Student: The target is a putative HTH-type transcriptional regulator from Pseudomonadota: MPHRTPSTHRSTCPLASTLDFIGDKWSLLVIRDLVYFGRCTFKKFQDAAERVPAKTLADRLKKLEALGIIAKHPYQTRPLRHEYELTEKGLALIPALKALTLWGQAHIDATETIVEVKDGVQKMTRPVSVDLAWLDVS

The starting design is a 69-residue minibinder: SKEEKRRDRQEIIEFAEWRIRDLKEQIKEKEEEVKKSGGKEAKEIRAIIETYRKILKRYQRIRERLKAQ

Co-folded model of the target and the binder:
């Protein structure tokens, strides 16, 4: 693809373009939580240990939605409330999220061990408040 | 690399299968809510069910497409 540098895109490098989408401190954590819970309300994202500021979260959710990575829908009507889910485009990021997590586990001190090798099989161990039993890293 | 791509697809398939099961359960719960509701409330809950069915179909299509690869 030819690059689009004259407008808003820095280069045609796929990695650089990916960082323009999700290279801030928060986007991958939003995606992580959707992988953890399947669907999240705004409040659920705020409850994460990293404590994203509300305005920052609102801006990130809006951007990720505009990029087609997440989608919002109502889940109740009285009062009207919304939740988010991953789109197909967002789902395609799951393997990359796992790879980055494994790298962080291996190379950054004081992170949790969430992938363990047991009997030759890698298993993801989540914080107590998270159930991701379907994620089996082998 | 072929085996890595197959593992990546399988992870997404398993996530989609989990979401399919959850959405089917949520639809059942909303259908029970409709039975206990009347008028405008019932109509609004049915619209949510419709949205859930669209999301369910999206995950089903994703699963089938990835399995066909």
């Amino acid at each position: 693809m030819p690059h689009r540098t004259p407008s808003t895109h820095r280069s045609t490098c796929p990695l650089a373009s990916t960082l323009d989408f999700i290279g801030d401190k928060w986007s991958l954590l939003v995606i992580r939580d959707l992988v953890y819970f399947g669907r999240c309300t705004f409040k659920k994202f705020q409850d994460a240990a990293e404590r994203v500021p509300a305005k920052t979260l609102a801006d990130r959710l809006k951007k990720l939605e505009a990029l087609g990575i997440i989608a919002k829908h109502p889940y109740q009507t009285r009062p009207l409330r919304h939740e988010y889910e991953l789109t197909e485009k967002g789902l395609a990021l799951i393997p990359a999220l796992k790879a980055l997590t494994l790298w962080g586990q291996a190379h950054i001190d004081a992170t949790e061990t969430i992938v363990e090798v047991k009997d030759g099989v890698q298993k993801m161990t989540r914080p107590v408040s998270v159930d991701l039993a379907w994620l089996d890293v082998s | 690399s072929k085996e890595e791509k197959r593992r990546d697809r399988q992870e997404i398939i398993e996530f989609a299968e989990w979401r399919i099961r959850d959405l089917k359960e949520q639809i059942k719960e909303k259908e029970e809510e409709v039975k206990k509701s009347g008028g405008k409330e019932a109509k609004e809950i049915r619209a949510i069910i419709e949205t859930y069915r669209k999301i369910l179909k999206r995950y089903q299509r994703i699963r089938e497409r990835l399995k066909a690869q």

Where do they meet?

Tutor: Two binder helices cover the target's hydrophobic patch of V35, L86, L91, I94 and P95, and reach along its stretch from H73 to R78. Target charges R39, E85, E88 and K98 border the site. Every structure and change in binding here is computed, not measured.

Student: Real talk, are I12F, Q26L, I48N and Y59R together bad news for binding?

Tutor: Yes, predicted binding suffers badly. In the parent, I12 touches target L91 and P95, Q26 meets target R39, I48 lies along target Y75 to T77, and Y59 hydrogen-bonds to target E85 and L86. The mutant cannot be placed reliably, so which contacts fail is unclear.

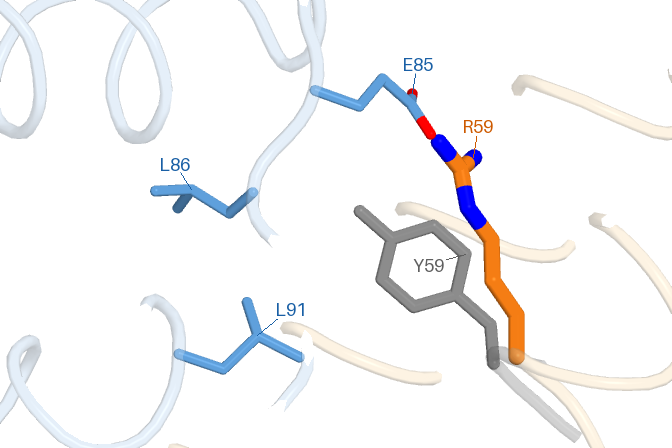
Y59R is overlaid on the parent's pose near target E85, L86 and L91, with the old side chain gray, the new orange and target residues blue. Only one of the repeated predictions is pictured each time, with dashes for its possible hydrogen bonds; the description keeps to bonds found in a majority of the models.

Student: With I12D, E14L, T51Y and I55L, would the binder hold on more firmly?

Tutor: No, far less firmly, by prediction. Again the placement is uncertain. Aspartate at 12 would bring charge to the hydrophobic patch, a plausible cost, but T51 and I55, both against target H73, change too.

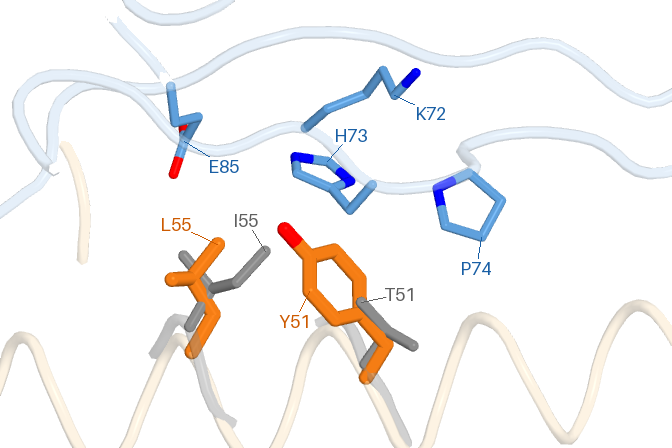
T51Y and I55L are overlaid on the parent's pose near target H73, P74 and E85.

Student: Are D8T, R58K and R65A likely to hurt the interaction?

Tutor: Yes, they are predicted to hurt it. T8 still touches target P95, but K58 drops arginine's hydrogen bond to the target's L86 backbone, and A65 loses the salt bridge to target E88. Those polar links probably matter.

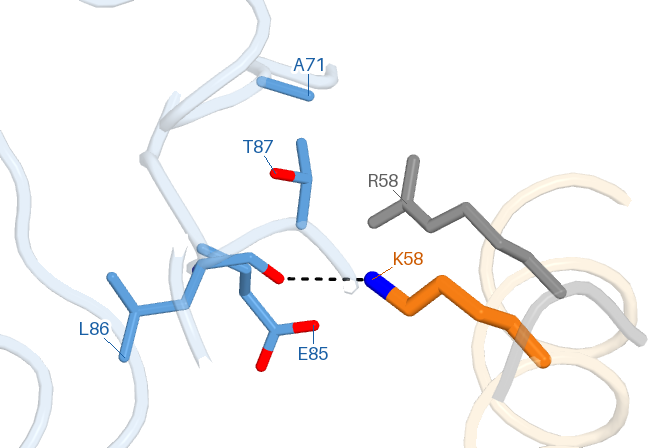
R58K is shown with target E85, L86 and T87.

Student: Is R7Q with E14S an upgrade over the parent?

Tutor: No, it's a predicted sideways move, so the parent stays. Neither original residue engages the target consistently. Q7 only grazes target K98 and Q122, and S14 brushes target W134, suggesting peripheral positions.

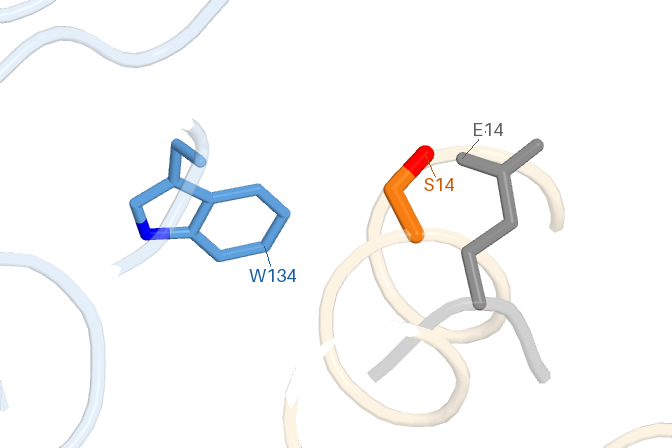
E14S is shown with target W134.

Student: Are E14N and K54E bad news?

Tutor: No, the prediction is neutral, and neither is kept. N14 reaches target V137 without evident benefit, while position 54 stays out of the interface with either charge.

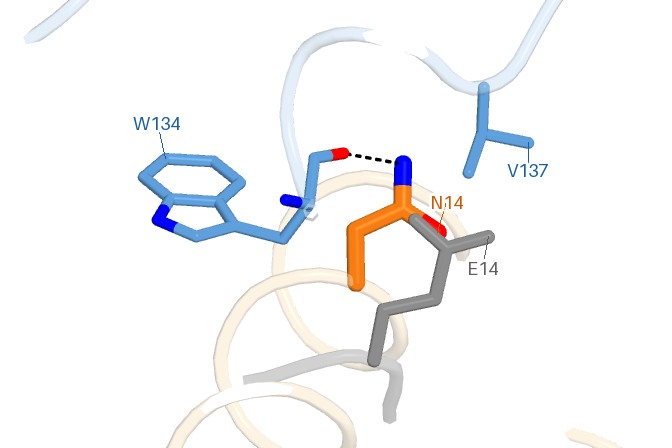
E14N is shown with target W134 and V137.

Student: Would E11L and W18F give a firmer hold?

Tutor: Yes, a firmer predicted hold, and this mutant becomes the parent. L11 gives up a salt bridge to target K98 but rests against both that lysine and P95, plausibly extending the hydrophobic contact. The ring at 18 moves from target F37 and G38 to W134. Either substitution could supply the gain.

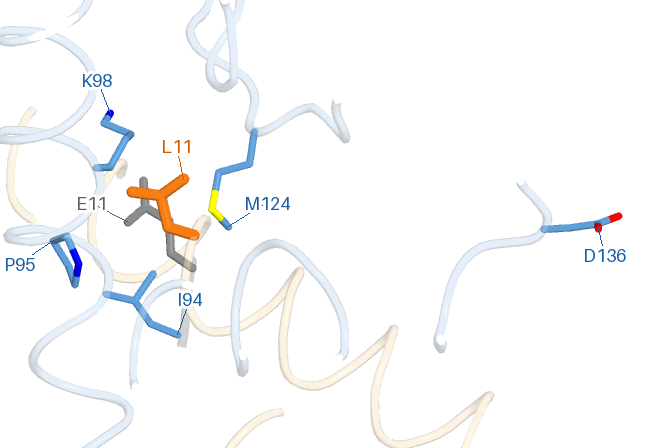
E11L is shown with target I94, P95 and K98.

Student: Should I expect F18Y, K40E, R61K and I62F to hurt?

Tutor: Yes, modelled binding weakens. Y18 still meets target W134, F62 still meets target E88 and L91, and positions 40 and 61 remain marginal. However, binder Y59 leaves target E85 and replaces binder R58 in bonding to the target's L86 backbone. Perhaps the bulkier F62 disturbs its neighbours.

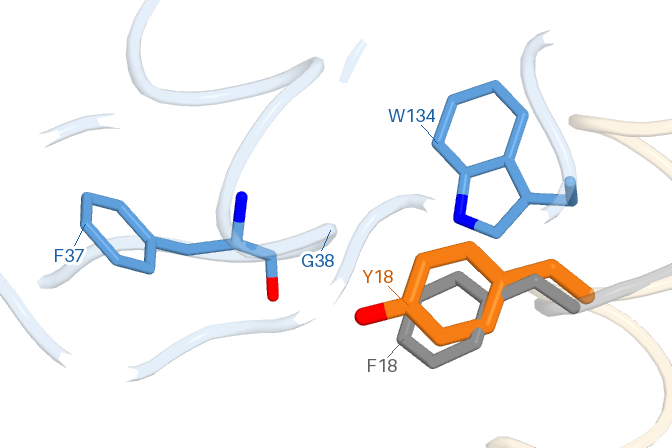
F18Y is shown with target F37, G38 and W134.

Student: Is Y52N with Y59W an upgrade?

Tutor: No, it's a predicted downgrade. The short N52 hardly reaches target H73, where tyrosine rests. W59 keeps a hydrogen bond to target E85 but no longer packs against it, and binder R58 trades its backbone bond for a salt bridge to that glutamate. One or both tyrosines seem to fit better.

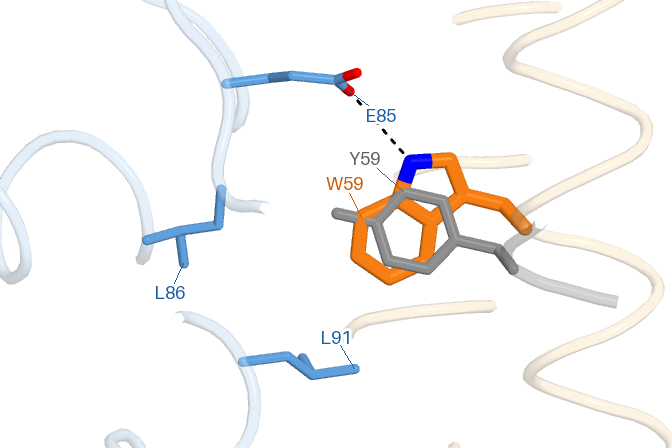
Y59W is shown with target E85, L86 and L91.

Student: Are L11Y, I12S, E44D and R58L bad news?

Tutor: Yes, computed binding suffers. Y11 shifts to target I94 and M124, and the small, polar S12 leaves target L91 and P95. The shorter D44 loses its salt bridge to target R78, and L58 cannot make arginine's hydrogen bond. New salt bridges elsewhere apparently don't compensate.

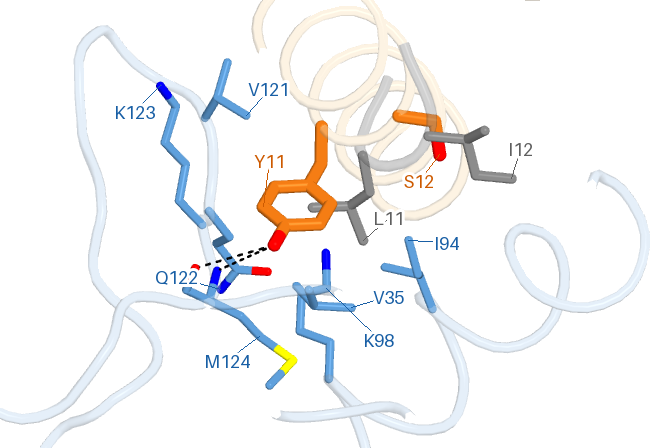
L11Y and I12S are shown with target I94, K98 and M124.

Student: Would D8I and K40W make the binder hold more firmly?

Tutor: No, less firmly in the prediction. I8 still touches target P95, and W40, like lysine, only skims target R78. Yet binder I12 loses target L91 and P95, and binder Y59 stops packing against target E85, so the harm may be indirect.

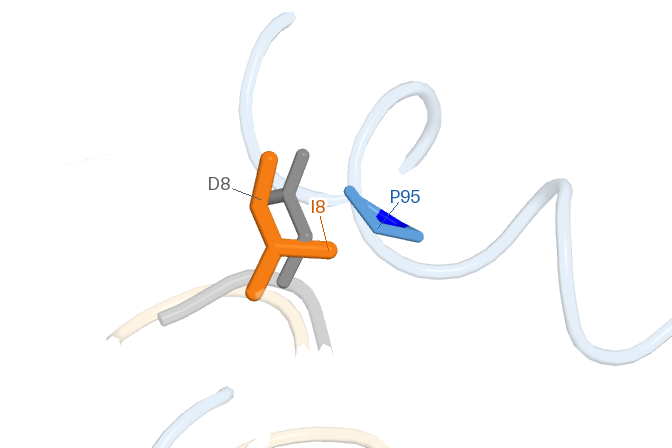
D8I is shown with target P95.

Student: Is K40W with I48M likely to hurt?

Tutor: Yes, it is expected to. M48 covers target Y75 to T77 as isoleucine does, W40 has no lasting partner, and binder F18 loses target W134. The contacts offer no clear explanation, and K40W is not isolated in either mutant carrying it.

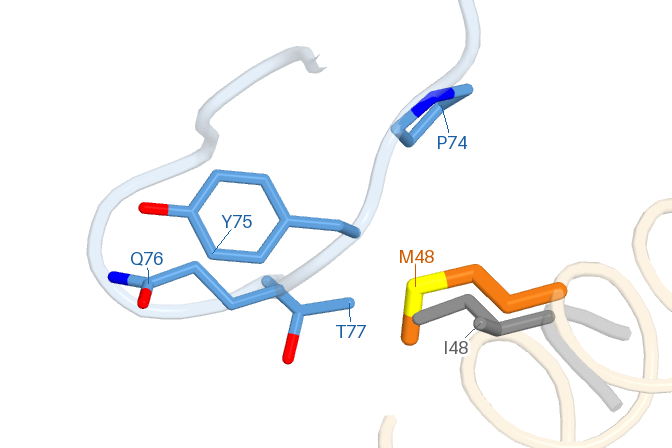
I48M is shown with target Y75, Q76 and T77.

Student: Are D8N, A16L, D22Q and K30F an upgrade?

Tutor: Yes, a predicted upgrade, and all four carry forward. N8 stays on target P95, while L16 reaches target L91, which alanine doesn't. Q22 hydrogen-bonds to the target's F37 backbone, whereas this parent's D22 has no regular partner. F30 swaps a backbone hydrogen bond with target Y75 for packing against it. Binder R19 and Y52 also gain polar links to target E83, though binder Y59 loses some packing. The benefit may be shared.

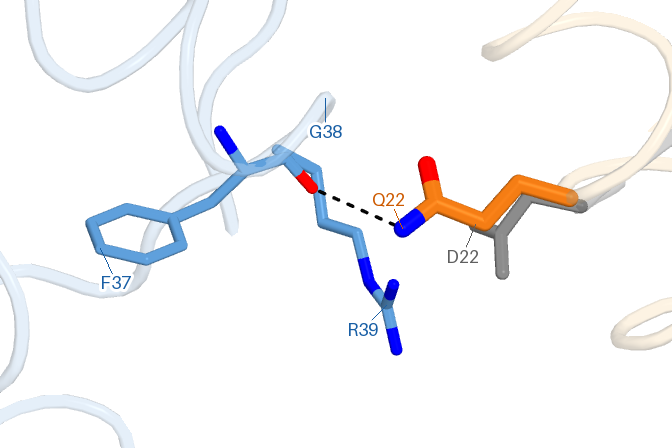
D22Q is shown with target F37, G38 and R39.

Student: Real talk, are E31K, E41Y and I55V bad news?

Tutor: No, good news: predicted binding rises, making this the parent. Position 31 stays off the target, Y41 lies against target R78 as glutamate does, and V55 keeps target E85 but loses H73. Aromatic rings can pair well with arginine, though the contacts alone don't explain the gain.

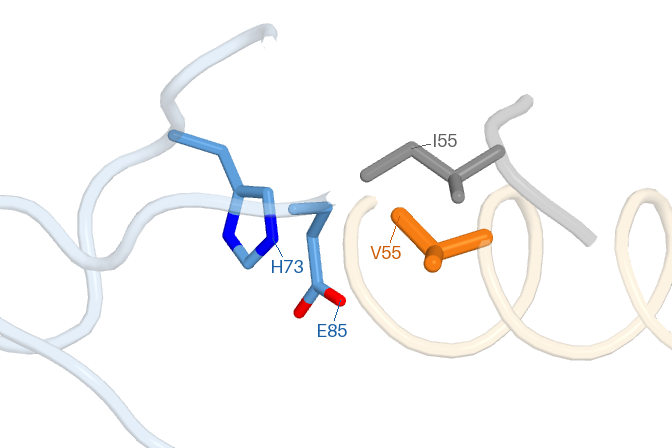
I55V is shown with target H73 and E85.

Student: Would L11Y, I12L, L16M and F30Y tighten the hold?

Tutor: No, the modelled hold is much weaker. Y11 leaves target P95 and spreads toward K123 and M124, and L12 exchanges target L91 for I94. M16 keeps target L91, and Y30 adds a bond to the target's Y75 backbone. Meanwhile, binder R19 and Q26 both lose target E83. Reshaping the hydrophobic face may unsettle the helix farther along.

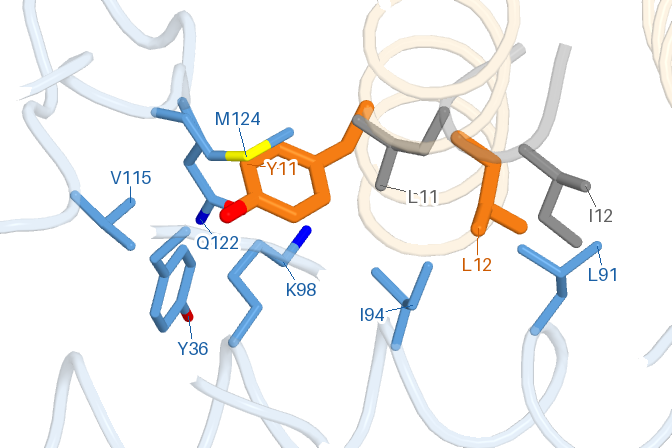
L11Y and I12L are shown with target L91, I94, K98 and M124.

Student: Are E14L, R19Y, Q26V and F30N likely to hurt?

Tutor: Yes, the prediction says they do. L14 gains target W134, but Y19 replaces salt bridges to target E83 and E85 with a hydrogen bond to E85. V26 cannot hydrogen-bond to target E83, and N30 lets go of target Y75. Removing a positive charge beside those glutamates is one plausible cost.

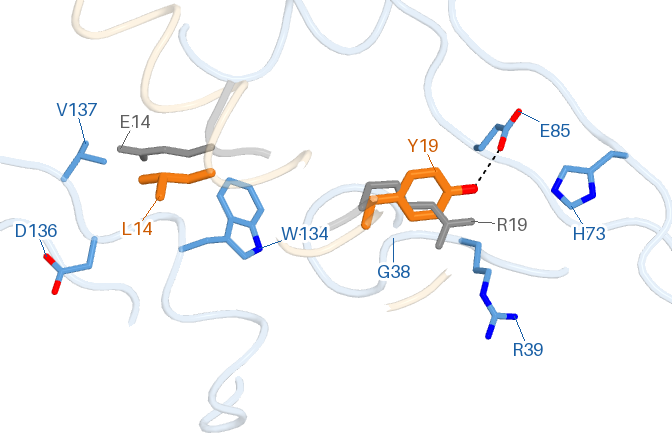
R19Y and E14L are shown with target G38, R39, E85 and W134.

Student: Are I12V, E14R, Q26F and I62V an upgrade?

Tutor: No, a large predicted downgrade. Both valines lose target L91, probably because they are shorter than isoleucine. F26 keeps target R39 but forfeits the bond to E83, and binder F30 leaves target Y75. R14's new contacts with target W134 and V137 don't rescue the mutant.

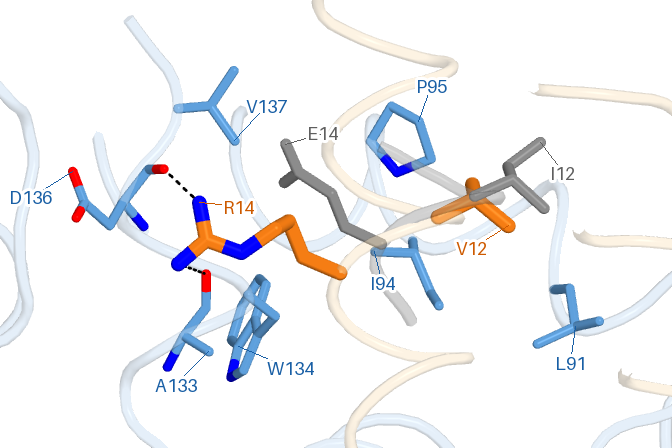
E14R and I12V are shown with target L91, P95, W134 and V137.

Student: Which design is best overall?

Tutor: The one carrying D8N, E11L, A16L, W18F, D22Q, K30F, E31K, E41Y and I55V. It is predicted to bind far better than the start, with a confidently modelled interface in which F18 sits against target F37 and G38.

Its sequence is: SKEEKRRNRQLIIEFLEFRIRQLKEQIKEFKEEVKKSGGKYAKEIRAIIETYRKVLKRYQRIRERLKAQ

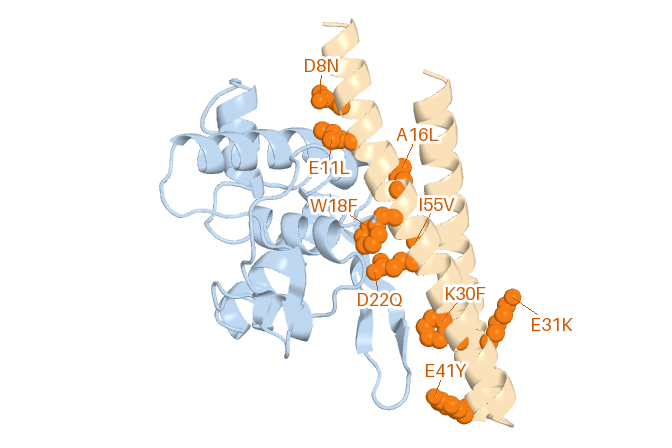
The final complex shows the target in pale blue and the binder in pale orange, with side chains that differ from the start as orange spheres.

Student: So what does this target want from a binder?

Tutor: The predictions favor hydrophobic L11, I12, F15, L16 and I62 over the patch around target L91 and P95. Beside it, they favor a positive R19 and hydrogen-bonding Q26, Y52 and Y59 facing target E83 and E85, with Q22 bonding to the target's F37 backbone. Aromatic F30 and Y41 and aliphatic I48 cover the target's Y75 to R78 stretch, while E44 and R65 complement target R78 and E88.

They disfavor mutants that replace I12, put tyrosine at 11, or strip away those polar links, and extra contacts from position 14 bring no evident reward. Because the substitutions come in groups, each single-position preference remains an inference.